Engineer: The target is an HEPN domain-containing protein from Clostridia; the chain used may be only one domain of it.
Target sequence: MKISLAEKDVYARWISSAEDMLKMAENDRKEGFYVWSYYKSRRAAEYALKGLLRGMGILGFNEPYLLQLITRVGQEGIEFSEEVKECAKNLDKNYIIPEDGKHFESKDDQFIDAETAEQAVSWAGEIVGFIKEACC
Starting binder sequence: MNSEEYRKKLIDFAKEAQEIVEKVKDVREKKKELKRLEKRFKRFLRRNVKNFSKENLILAEKVAFYIHYLISQAEDIIEELNEFEENQ

In silico complex, binder last:
Amino acid sequence: MKISLAEKDVYARWISSAEDMLKMAENDRKEGFYVWSYYKSRRAAEYALKGLLRGMGILGFNEPYLLQLITRVGQEGIEFSEEVKECAKNLDKNYIIPEDGKHFESKDDQFIDAETAEQAVSWAGEIVGFIKEACC
Amino acid sequence: MNSEEYRKKLIDFAKEAQEIVEKVKDVREKKKELKRLEKRFKRFLRRNVKNFSKENLILAEKVAFYIHYLISQAEDIIEELNEFEENQ
């Protein structure tokens, strides 16, 4: 699959940010900051998907979840593999948007261990890698 | 530091993050201040890794996410500003 981008420079900026975030996620994982590693991994995937949409000239998406972004890309005729969709679903699993920025007052249990952080880096890497390959 | 003091410190970090968002108008400076706070928070966690309860660790993760979320909001705005500037 190959994608022609109308806004190549916009895509390049977003994907560069995604790659930086993934590098920072791996560094956080190695230092034992597993929750940051997970969240930055998810952000890397999010930026890669948004960069793809913006590179295609698409605006006006406010979807907070990766799978919704993938669905939006699919409306442009770009099909993600089921493996990549599963990566997005897994990254979205523990992502809870704070109400009024006060999620830390919630009783919801959220514990990110080393295994989850390692998986998150891998899942984000698959999404970013898929997008980069499709846009090359 | 006892468990109650630890939790108070965690909440203080979240309150500092909220103050940065409310008081710093320039979004690029806001991101810088939030990232400095994030580094301070990571150092605090590393210095206090001993025998805290699971509840304290979960609270620490919630505060970590809150700070990450605020940084993420700033990043989104900055990226939109970068696009606008490139299209000038």
Every structure and every binding effect discussed here is a computer's prediction, not a laboratory measurement. The first round makes one replacement in the binder's helix 1, I11L. Comment on whether I11L favours or disfavours binding to the target.

Analyst: It does neither, by the prediction; the starting design stays the current lead. I11 rests against the target's F104, and L11 does the same. Isoleucine and leucine are similar in size and equally greasy, which probably explains the tie. Small shifts appear elsewhere: the binder's I58 gains contact with D109, and Y66 trades G101 for P98.

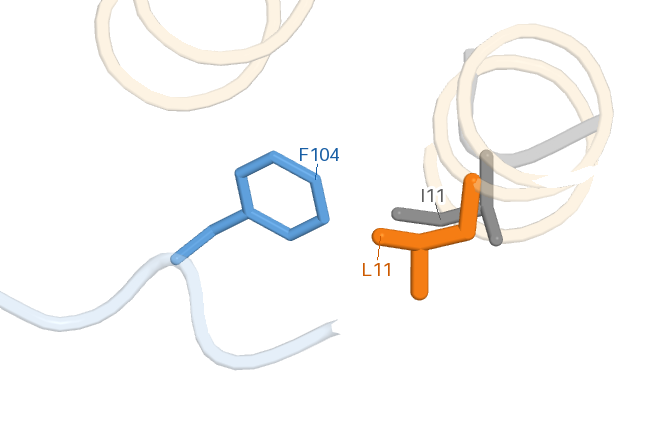
Close-up of I11L, with the old side chain in gray, the new one in orange and the target's F104 in blue. In every panel, a dashed line is a polar contact in that particular model; some don't hold up in repeat predictions, and the text doesn't count them.

Engineer: Next, three replacements together: I11V + E61L + E79L. The last two sit on helix 3. How is binding affected?

Analyst: Very negatively, according to the prediction, and the lead is unchanged. In the lead, I11 touches F104, E61 lies against V35 and F111 while its side chain hydrogen-bonds to the backbone of I112, and E79 rests on W14. The model can't place the new variant reliably, so there are no new contacts to read. One plausible factor is that leucine at 61 cannot make that hydrogen bond, but the three replacements aren't separated.

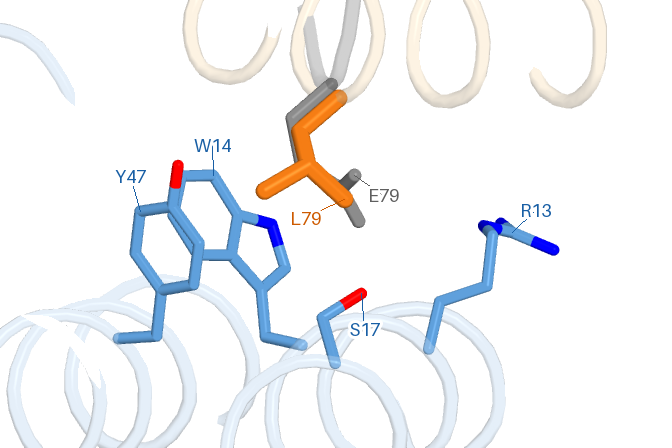
Close-up of E79L, with the target's R13, W14, S17 and Y47 drawn.

Engineer: Then K62Y + F65Y + Y69V, all on helix 3. Would this variant be a stronger or a weaker candidate for binding the target?

Analyst: Much weaker, the prediction says, so the lead stands. K62 lies along H103, F104 and S106 and hydrogen-bonds to the backbone of S106. F65 nestles among Y39, Y95, I96, P98 and H103, and Y69 covers I97 and P98. Again the variant has no dependable placement, so its contacts can't be compared. Valine's smaller, non-aromatic side chain may cover the two target residues at 69 less well, but blame can't be assigned within the trio.

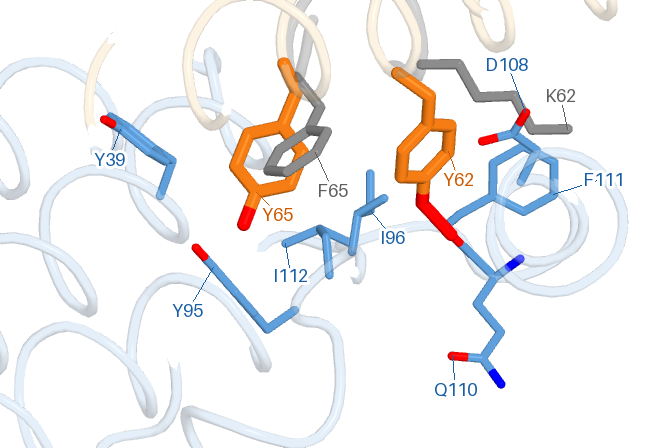
Close-up of K62Y and F65Y, with the target's Y39, Y95, I96, D108, Q110, F111 and I112 drawn.

Engineer: Statement: A14G + L37V + E61Q would impair recognition of the target. True?

Analyst: Not true; recognition is predicted to improve, and all three replacements carry into the new lead. On helix 1, G14 only grazes F104, where A14 had rested against it. Position 37, on helix 2, has no steady contact with the target before or after. Q61 keeps V35, F111 and the bond to the backbone of I112, and now lies against I112 too. Glutamine can hydrogen-bond without glutamate's charge, which may suit this spot, though the round doesn't isolate it. Elsewhere, I58 gains D109 and H68 loses R43.

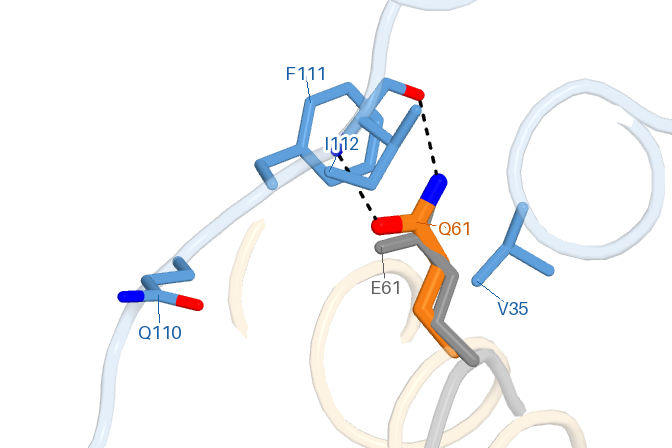
Close-up of E61Q, with the target's V35, Q110, F111 and I112 drawn.

Engineer: On that lead, E38D + I58V + K62L. Comment on whether the set favours or disfavours binding.

Analyst: It strongly disfavours predicted binding, and none of it is kept. On helix 2, D38 keeps both the hydrogen bond and the contact that E38 makes with W36. On helix 3, V58 loses F111 and only brushes D109. L62 still covers F104 but loses the side-chain hydrogen bonds K62 makes to the backbone of S106 and D108. Leucine has no polar group to replace them, a likely contributor, though the effects remain bundled.

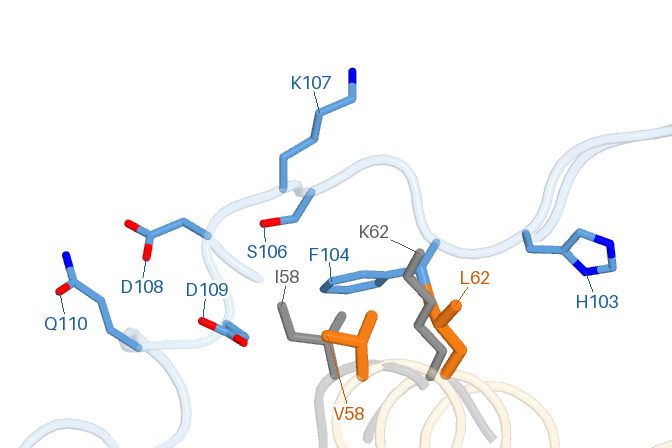
Close-up of I58V and K62L, with the target's H103, F104, S106, K107, D108, D109 and Q110 drawn.

Engineer: How is binding affected by L59R + Y66F + E79T, again all on helix 3?

Analyst: Negatively, in the prediction, and the lead holds. L59 sits against F104, which R59 hardly reaches. F66 keeps P98, G101 and F104 but loses H103. T79 stays on W14 but gives up the salt bridge with R13 and the hydrogen bond to S17 that E79 makes. Putting a charged arginine where a greasy leucine met an aromatic ring may be part of the cost; the round can't say how much.

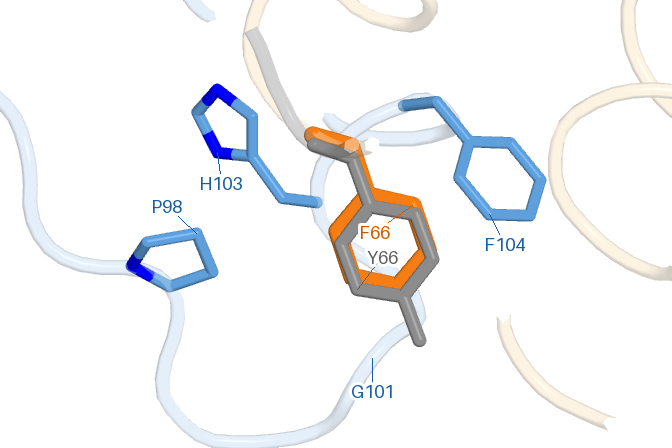
Close-up of Y66F, with the target's P98, G101, H103 and F104 drawn.

Engineer: A single replacement now, H68Y on helix 3. Would it be a stronger or a weaker candidate?

Analyst: Stronger, it is predicted, and Y68 joins the lead. H68 touches W36, Y39 and K40. Y68 keeps all three and adds R43, both by contact and by a hydrogen bond. As the only replacement, it earns the credit. The likely reason is that tyrosine's larger aromatic ring offers more surface to this cluster. The binder's E79 loses its hydrogen bond to S17 without spoiling the gain.

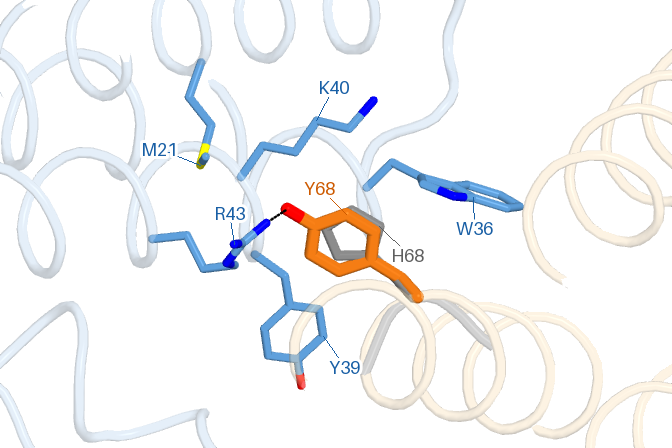
Close-up of H68Y, with the target's M21, W36, Y39, K40 and R43 drawn.

Engineer: Statement: K15W + R46N + E86Q, one on each helix, would impair recognition of the target. True?

Analyst: Not true; predicted recognition stays about level, and the lead is not replaced. On helix 1, W15 settles against F104, which K15 merely grazes. On helix 2, N46 still touches F33 but loses R46's salt bridge with E31. Near the end of helix 3, Q86 loses E86's salt bridge with R13 and has no steady contact. Perhaps tryptophan's extra aromatic surface offsets the lost charge pairs, but only the sum is known.

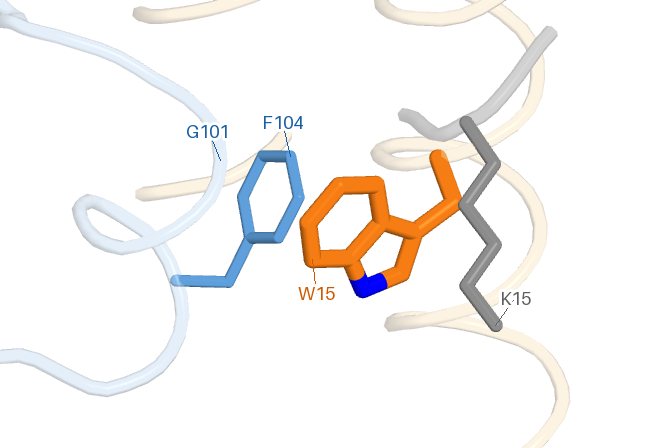
Close-up of K15W, with the target's G101 and F104 drawn.

Engineer: Next, K42L on helix 2 with Y66H + D76Q on helix 3. Comment on whether this favours or disfavours binding.

Analyst: It disfavours predicted binding by a wide margin, and the lead is kept. L42 still covers F33 and W36 but loses K42's salt bridge with D28. H66 drops P98. D76 pairs with R43 and hydrogen-bonds to Y47, despite sitting near the like-charged E46; Q76 loses the R43 pairing, bonding to Y47 through its backbone and to K50. The binder's E75 also loses its salt bridge with R43. Fewer opposite-charge pairs is a reasonable suspect, without singling out one replacement.

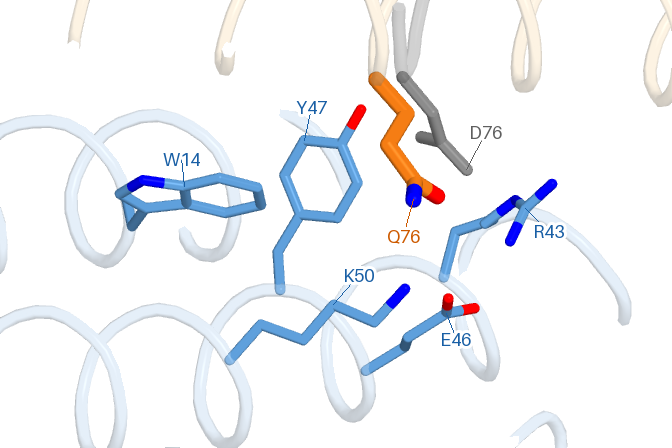
Close-up of D76Q, with the target's W14, R43, E46, Y47 and K50 drawn.

Engineer: How is binding affected by I11L + L45W + A64L, which enlarge two of the three side chains?

Analyst: Negatively, by the prediction, so the lead survives. L11 gains F104, and W45, on helix 2, adds F33 and V35 to the W36 contact L45 already has. L64, on helix 3, touches V35 and W36 just as A64 does. Yet E38 loses its contact with W36, Q61 loses F111, and K62 loses its bond to the backbone of D108. The extra bulk may disturb neighbouring contacts; more contact at the replaced positions does not guarantee a better prediction.

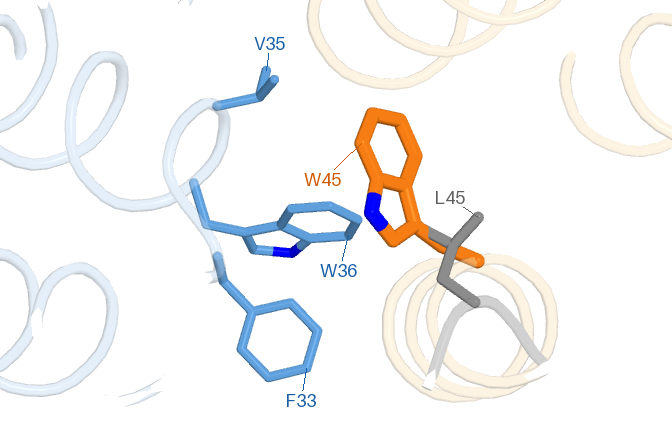
Close-up of L45W, with the target's F33, V35 and W36 drawn.

Engineer: Three on helix 3: L57E + F65K + S72T. Would this variant be a stronger or a weaker candidate?

Analyst: Stronger, it is predicted, and all three enter the lead. E57 touches F111 as L57 did. K65 keeps Y39 and gains a hydrogen bond to Q110, but leaves Y95, I96 and P98. T72 still rests on R43 and adds a hydrogen bond from its own backbone. Meanwhile Y66 loses P98, Y68 loses its hydrogen bond to R43, and D76 loses its bond to Y47. Lysine's polar end may suit Q110, but the contacts don't fully explain the gain.

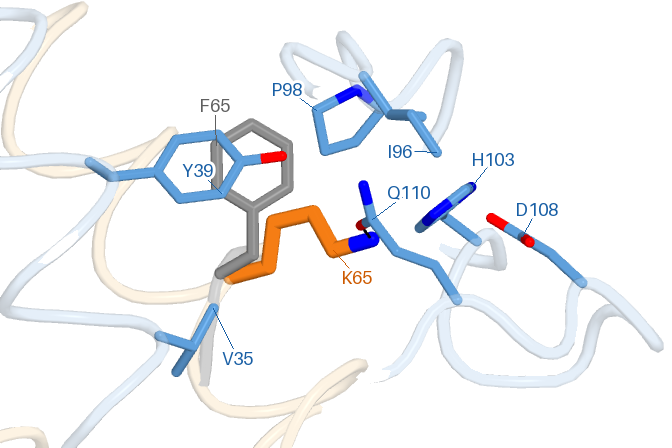
Close-up of F65K, with the target's V35, Y39, I96, P98, H103, D108 and Q110 drawn.

Engineer: Statement: I11T + Q61L + K62A would impair recognition of the target. True?

Analyst: True, recognition is predicted to be badly impaired, and the lead is unchanged. T11 keeps F104. L61 keeps V35 and F111 but loses contact with I112 and the hydrogen bond to its backbone. A62 loses F104, D108 and the bonds to the backbone of S106 and D108, touching only E105. The short, nonpolar alanine cannot do lysine's job, which probably hurts, though Q61L is tangled up in the result. K65 swaps its bond to Q110 for a salt bridge with D109, and Y66 bonds to the backbone of G101; neither rescues the variant.

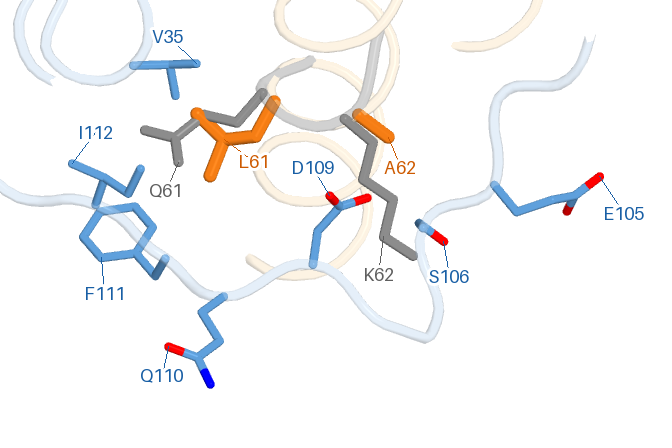
Close-up of Q61L and K62A, with the target's V35, E105, S106, D109, Q110, F111 and I112 drawn.

Engineer: Now Q18M + E38Q + E80T, on helices 1, 2 and 3 respectively. Comment on whether they favour or disfavour binding.

Analyst: They do neither in the prediction, and the lead stays put. M18 loses Q18's contact with G101. Q38 still lies on W36 but without E38's hydrogen bond. T80 merely skims N62, to which E80 hydrogen-bonds. K42 gains a salt bridge with E31, and A64's backbone now bonds to W36. That new charge pair may compensate for some of what is lost, so the original contacts aren't necessarily worthless.

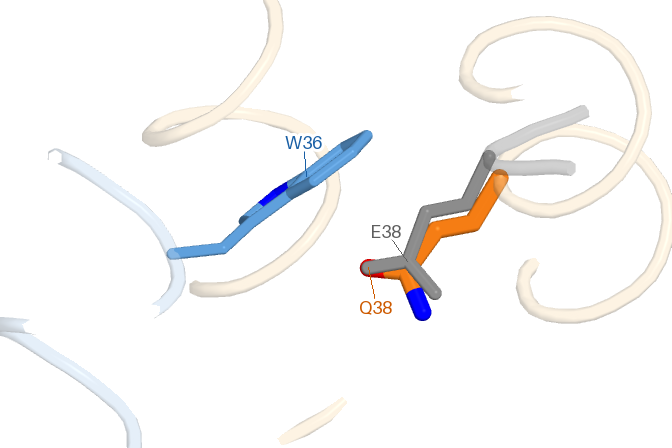
Close-up of E38Q, with the target's W36 drawn.

Engineer: How is binding affected by Y68F, made alone?

Analyst: It isn't, really, in the prediction, and Y68 remains in the lead. Y68 touches W36, Y39, K40 and R43; F68 keeps only Y39 and K40. The replacement removes the hydroxyl but keeps the aromatic ring, and the lead had already lost the hydrogen bond to R43. Alongside the gain from H68Y, this suggests the ring matters more here than the hydroxyl.

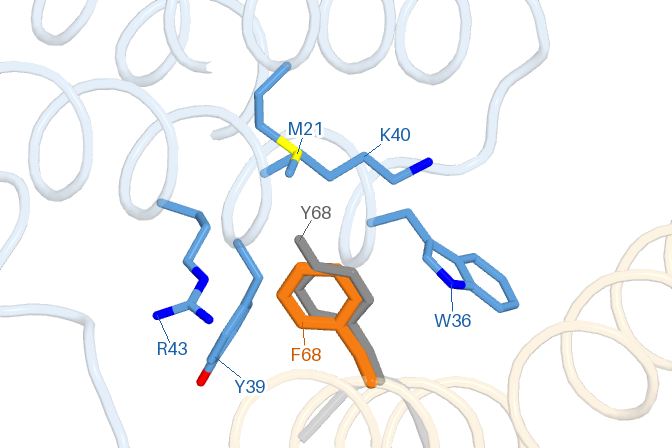
Close-up of Y68F, with the target's M21, W36, Y39, K40 and R43 drawn.

Engineer: I58T on helix 3, also alone: a stronger or a weaker candidate?

Analyst: Neither; it is predicted to be about equivalent, and I58 is retained. I58 lies against D109 and F111, whereas T58 only lightly meets Q110 and F111. Q18 picks up K102. The smaller, more polar threonine seems to be tolerated, so this position probably contributes little on its own.

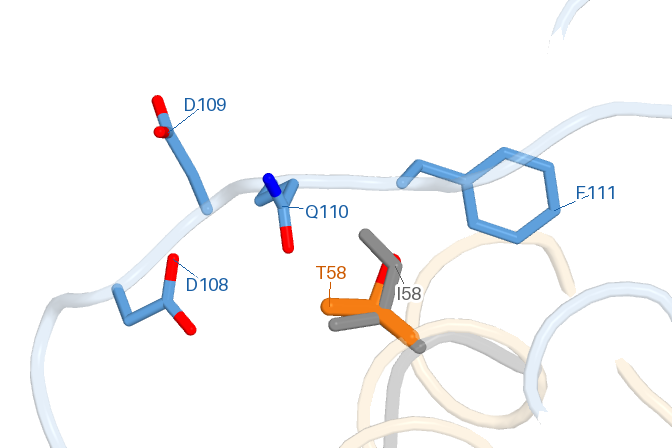
Close-up of I58T, with the target's D108, D109, Q110 and F111 drawn.

Engineer: Statement: K15H + Q61L + D76Q would impair recognition of the target. True?

Analyst: True, predicted recognition suffers heavily, and the lead stands. H15 improves on K15's faint touch, resting on F104 and hydrogen-bonding to E105. L61 again loses I112 and the bond to its backbone. Q76 loses D76's salt bridge with R43 and only skims R43 and N62. E79 takes up a salt bridge with R43 and a bond to Y47, while K54 loses F111. Neither L61 nor Q76 can replace the polar or charged interaction it removes, a likely but shared cause.

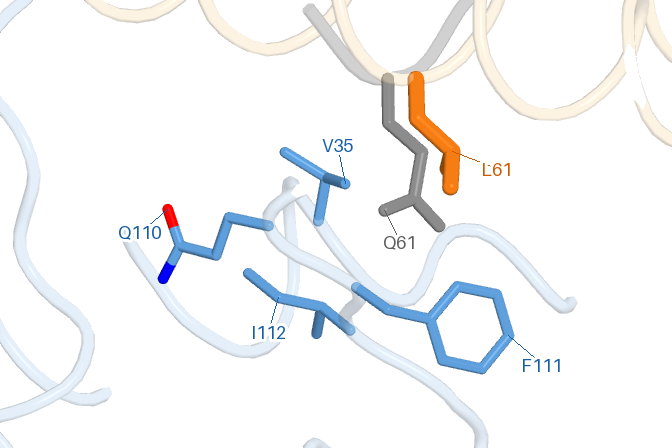
Close-up of Q61L, with the target's V35, Q110, F111 and I112 drawn.

Engineer: E38I + F41Y on helix 2, with V63M on helix 3. Comment on whether they favour or disfavour binding.

Analyst: They disfavour it, by the prediction, and are not adopted. I38 and Y41 both still touch W36, but I38 loses E38's hydrogen bond. M63 keeps V63's contact with F104. Around them, L45 loses W36, K54 loses F111 and K65 loses its bond to Q110, while A64's backbone gains one to W36. The missing bond at 38 is a poor explanation by itself, since E38Q also lost it in a round that tied. The contacts don't settle which replacement is responsible.

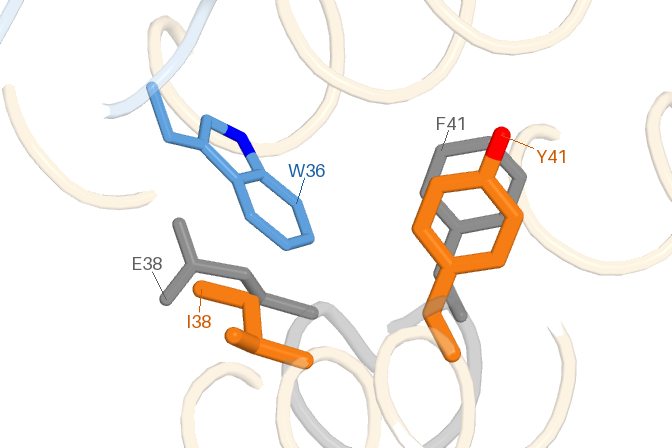
Close-up of E38I and F41Y, with the target's W36 drawn.

Engineer: How is binding affected by E57R + A64L + E86Q, all on helix 3?

Analyst: Very negatively, the prediction says, and the lead is untouched. R57 just brushes F111, which E57 contacts more fully. L64 adds V35 to A64's contact with W36, but F41 and L45 both lose W36. Q86 barely meets R13 and loses the salt bridge. K42 gains a salt bridge with E31 and is no longer close to K40. Leucine's added bulk at 64 may be disruptive, though E57R could matter as much.

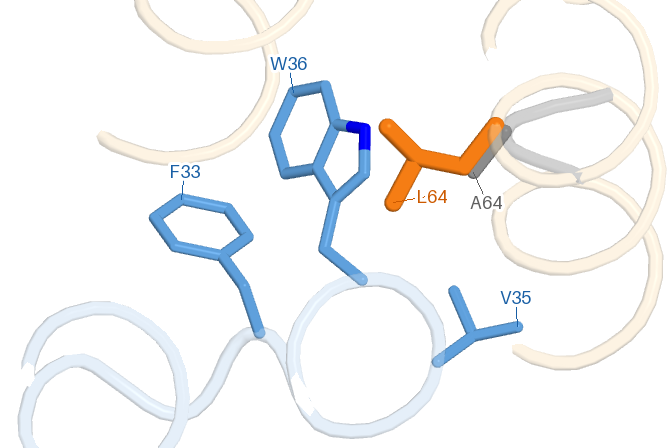
Close-up of A64L, with the target's F33, V35 and W36 drawn.

Engineer: And E79Q by itself: a stronger or a weaker candidate?

Analyst: Neither; it is predicted to be about equal, so E79 stays. Q79 keeps W14 but loses E79's salt bridge with R13, while the neighbouring E83 gains a hydrogen bond to W14. Glutamine is similar in size to glutamate, which may be why losing the charge costs so little.

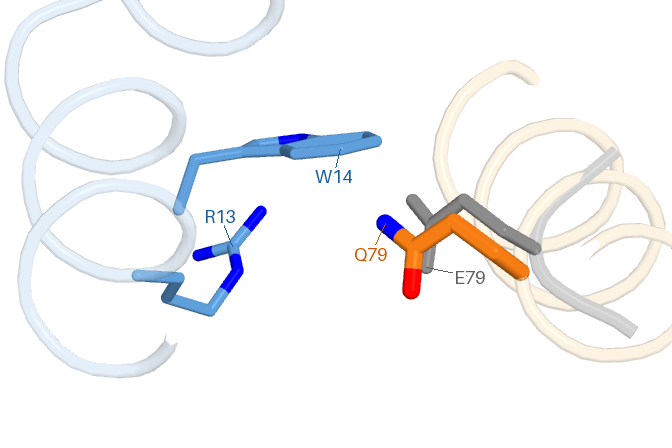
Close-up of E79Q, with the target's R13 and W14 drawn.

Engineer: Which design finishes best, and what does it carry?

Analyst: The lead from the L57E + F65K + S72T round does, and it is predicted to bind far better than the start. It carries A14G, L37V, L57E, E61Q, F65K, H68Y and S72T.
Final binder sequence: MNSEEYRKKLIDFGKEAQEIVEKVKDVREKKKELKRVEKRFKRFLRRNVKNFSKENEILAQKVAKYIYYLITQAEDIIEELNEFEENQ

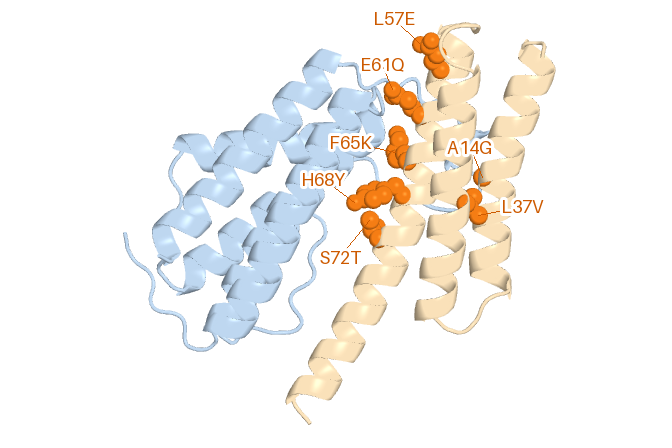
The whole final complex, with the target in pale blue, the binder in pale orange and the side chains that differ from the start as orange spheres.

Engineer: So what does this target want from a binder?

Analyst: The predictions favor helices 2 and 3 carrying most of the interface. Around W36, they favor greasy F41 and L45 on helix 2, small A64 on helix 3, and an aromatic ring at 68. That ring is the clearest lesson, because H68Y was tested alone. Avoid leucine at 64: both rounds containing it lose, though never by itself.

Along the stretch from E105 to I112, keep a long side chain that can hydrogen-bond at 61 and lysine at 62. Every round with leucine at 61, or with tyrosine, leucine or alanine at 62, falls far behind, always in company. Lysine at 65 and glutamate at 57 arrive in a winning set, so their individual value is unproven.

Near the target's R43, keep acidic E75 and D76; both rounds with D76Q do badly, again alongside other changes. K42 is also worth keeping opposite D28, on weaker evidence from one mixed round.

Some positions are more forgiving. I11L, I58T and E79Q each tie alone, and E38Q and E86Q each appear in a tied set. Spend effort there last, and don't judge a replacement merely by how many contacts it adds.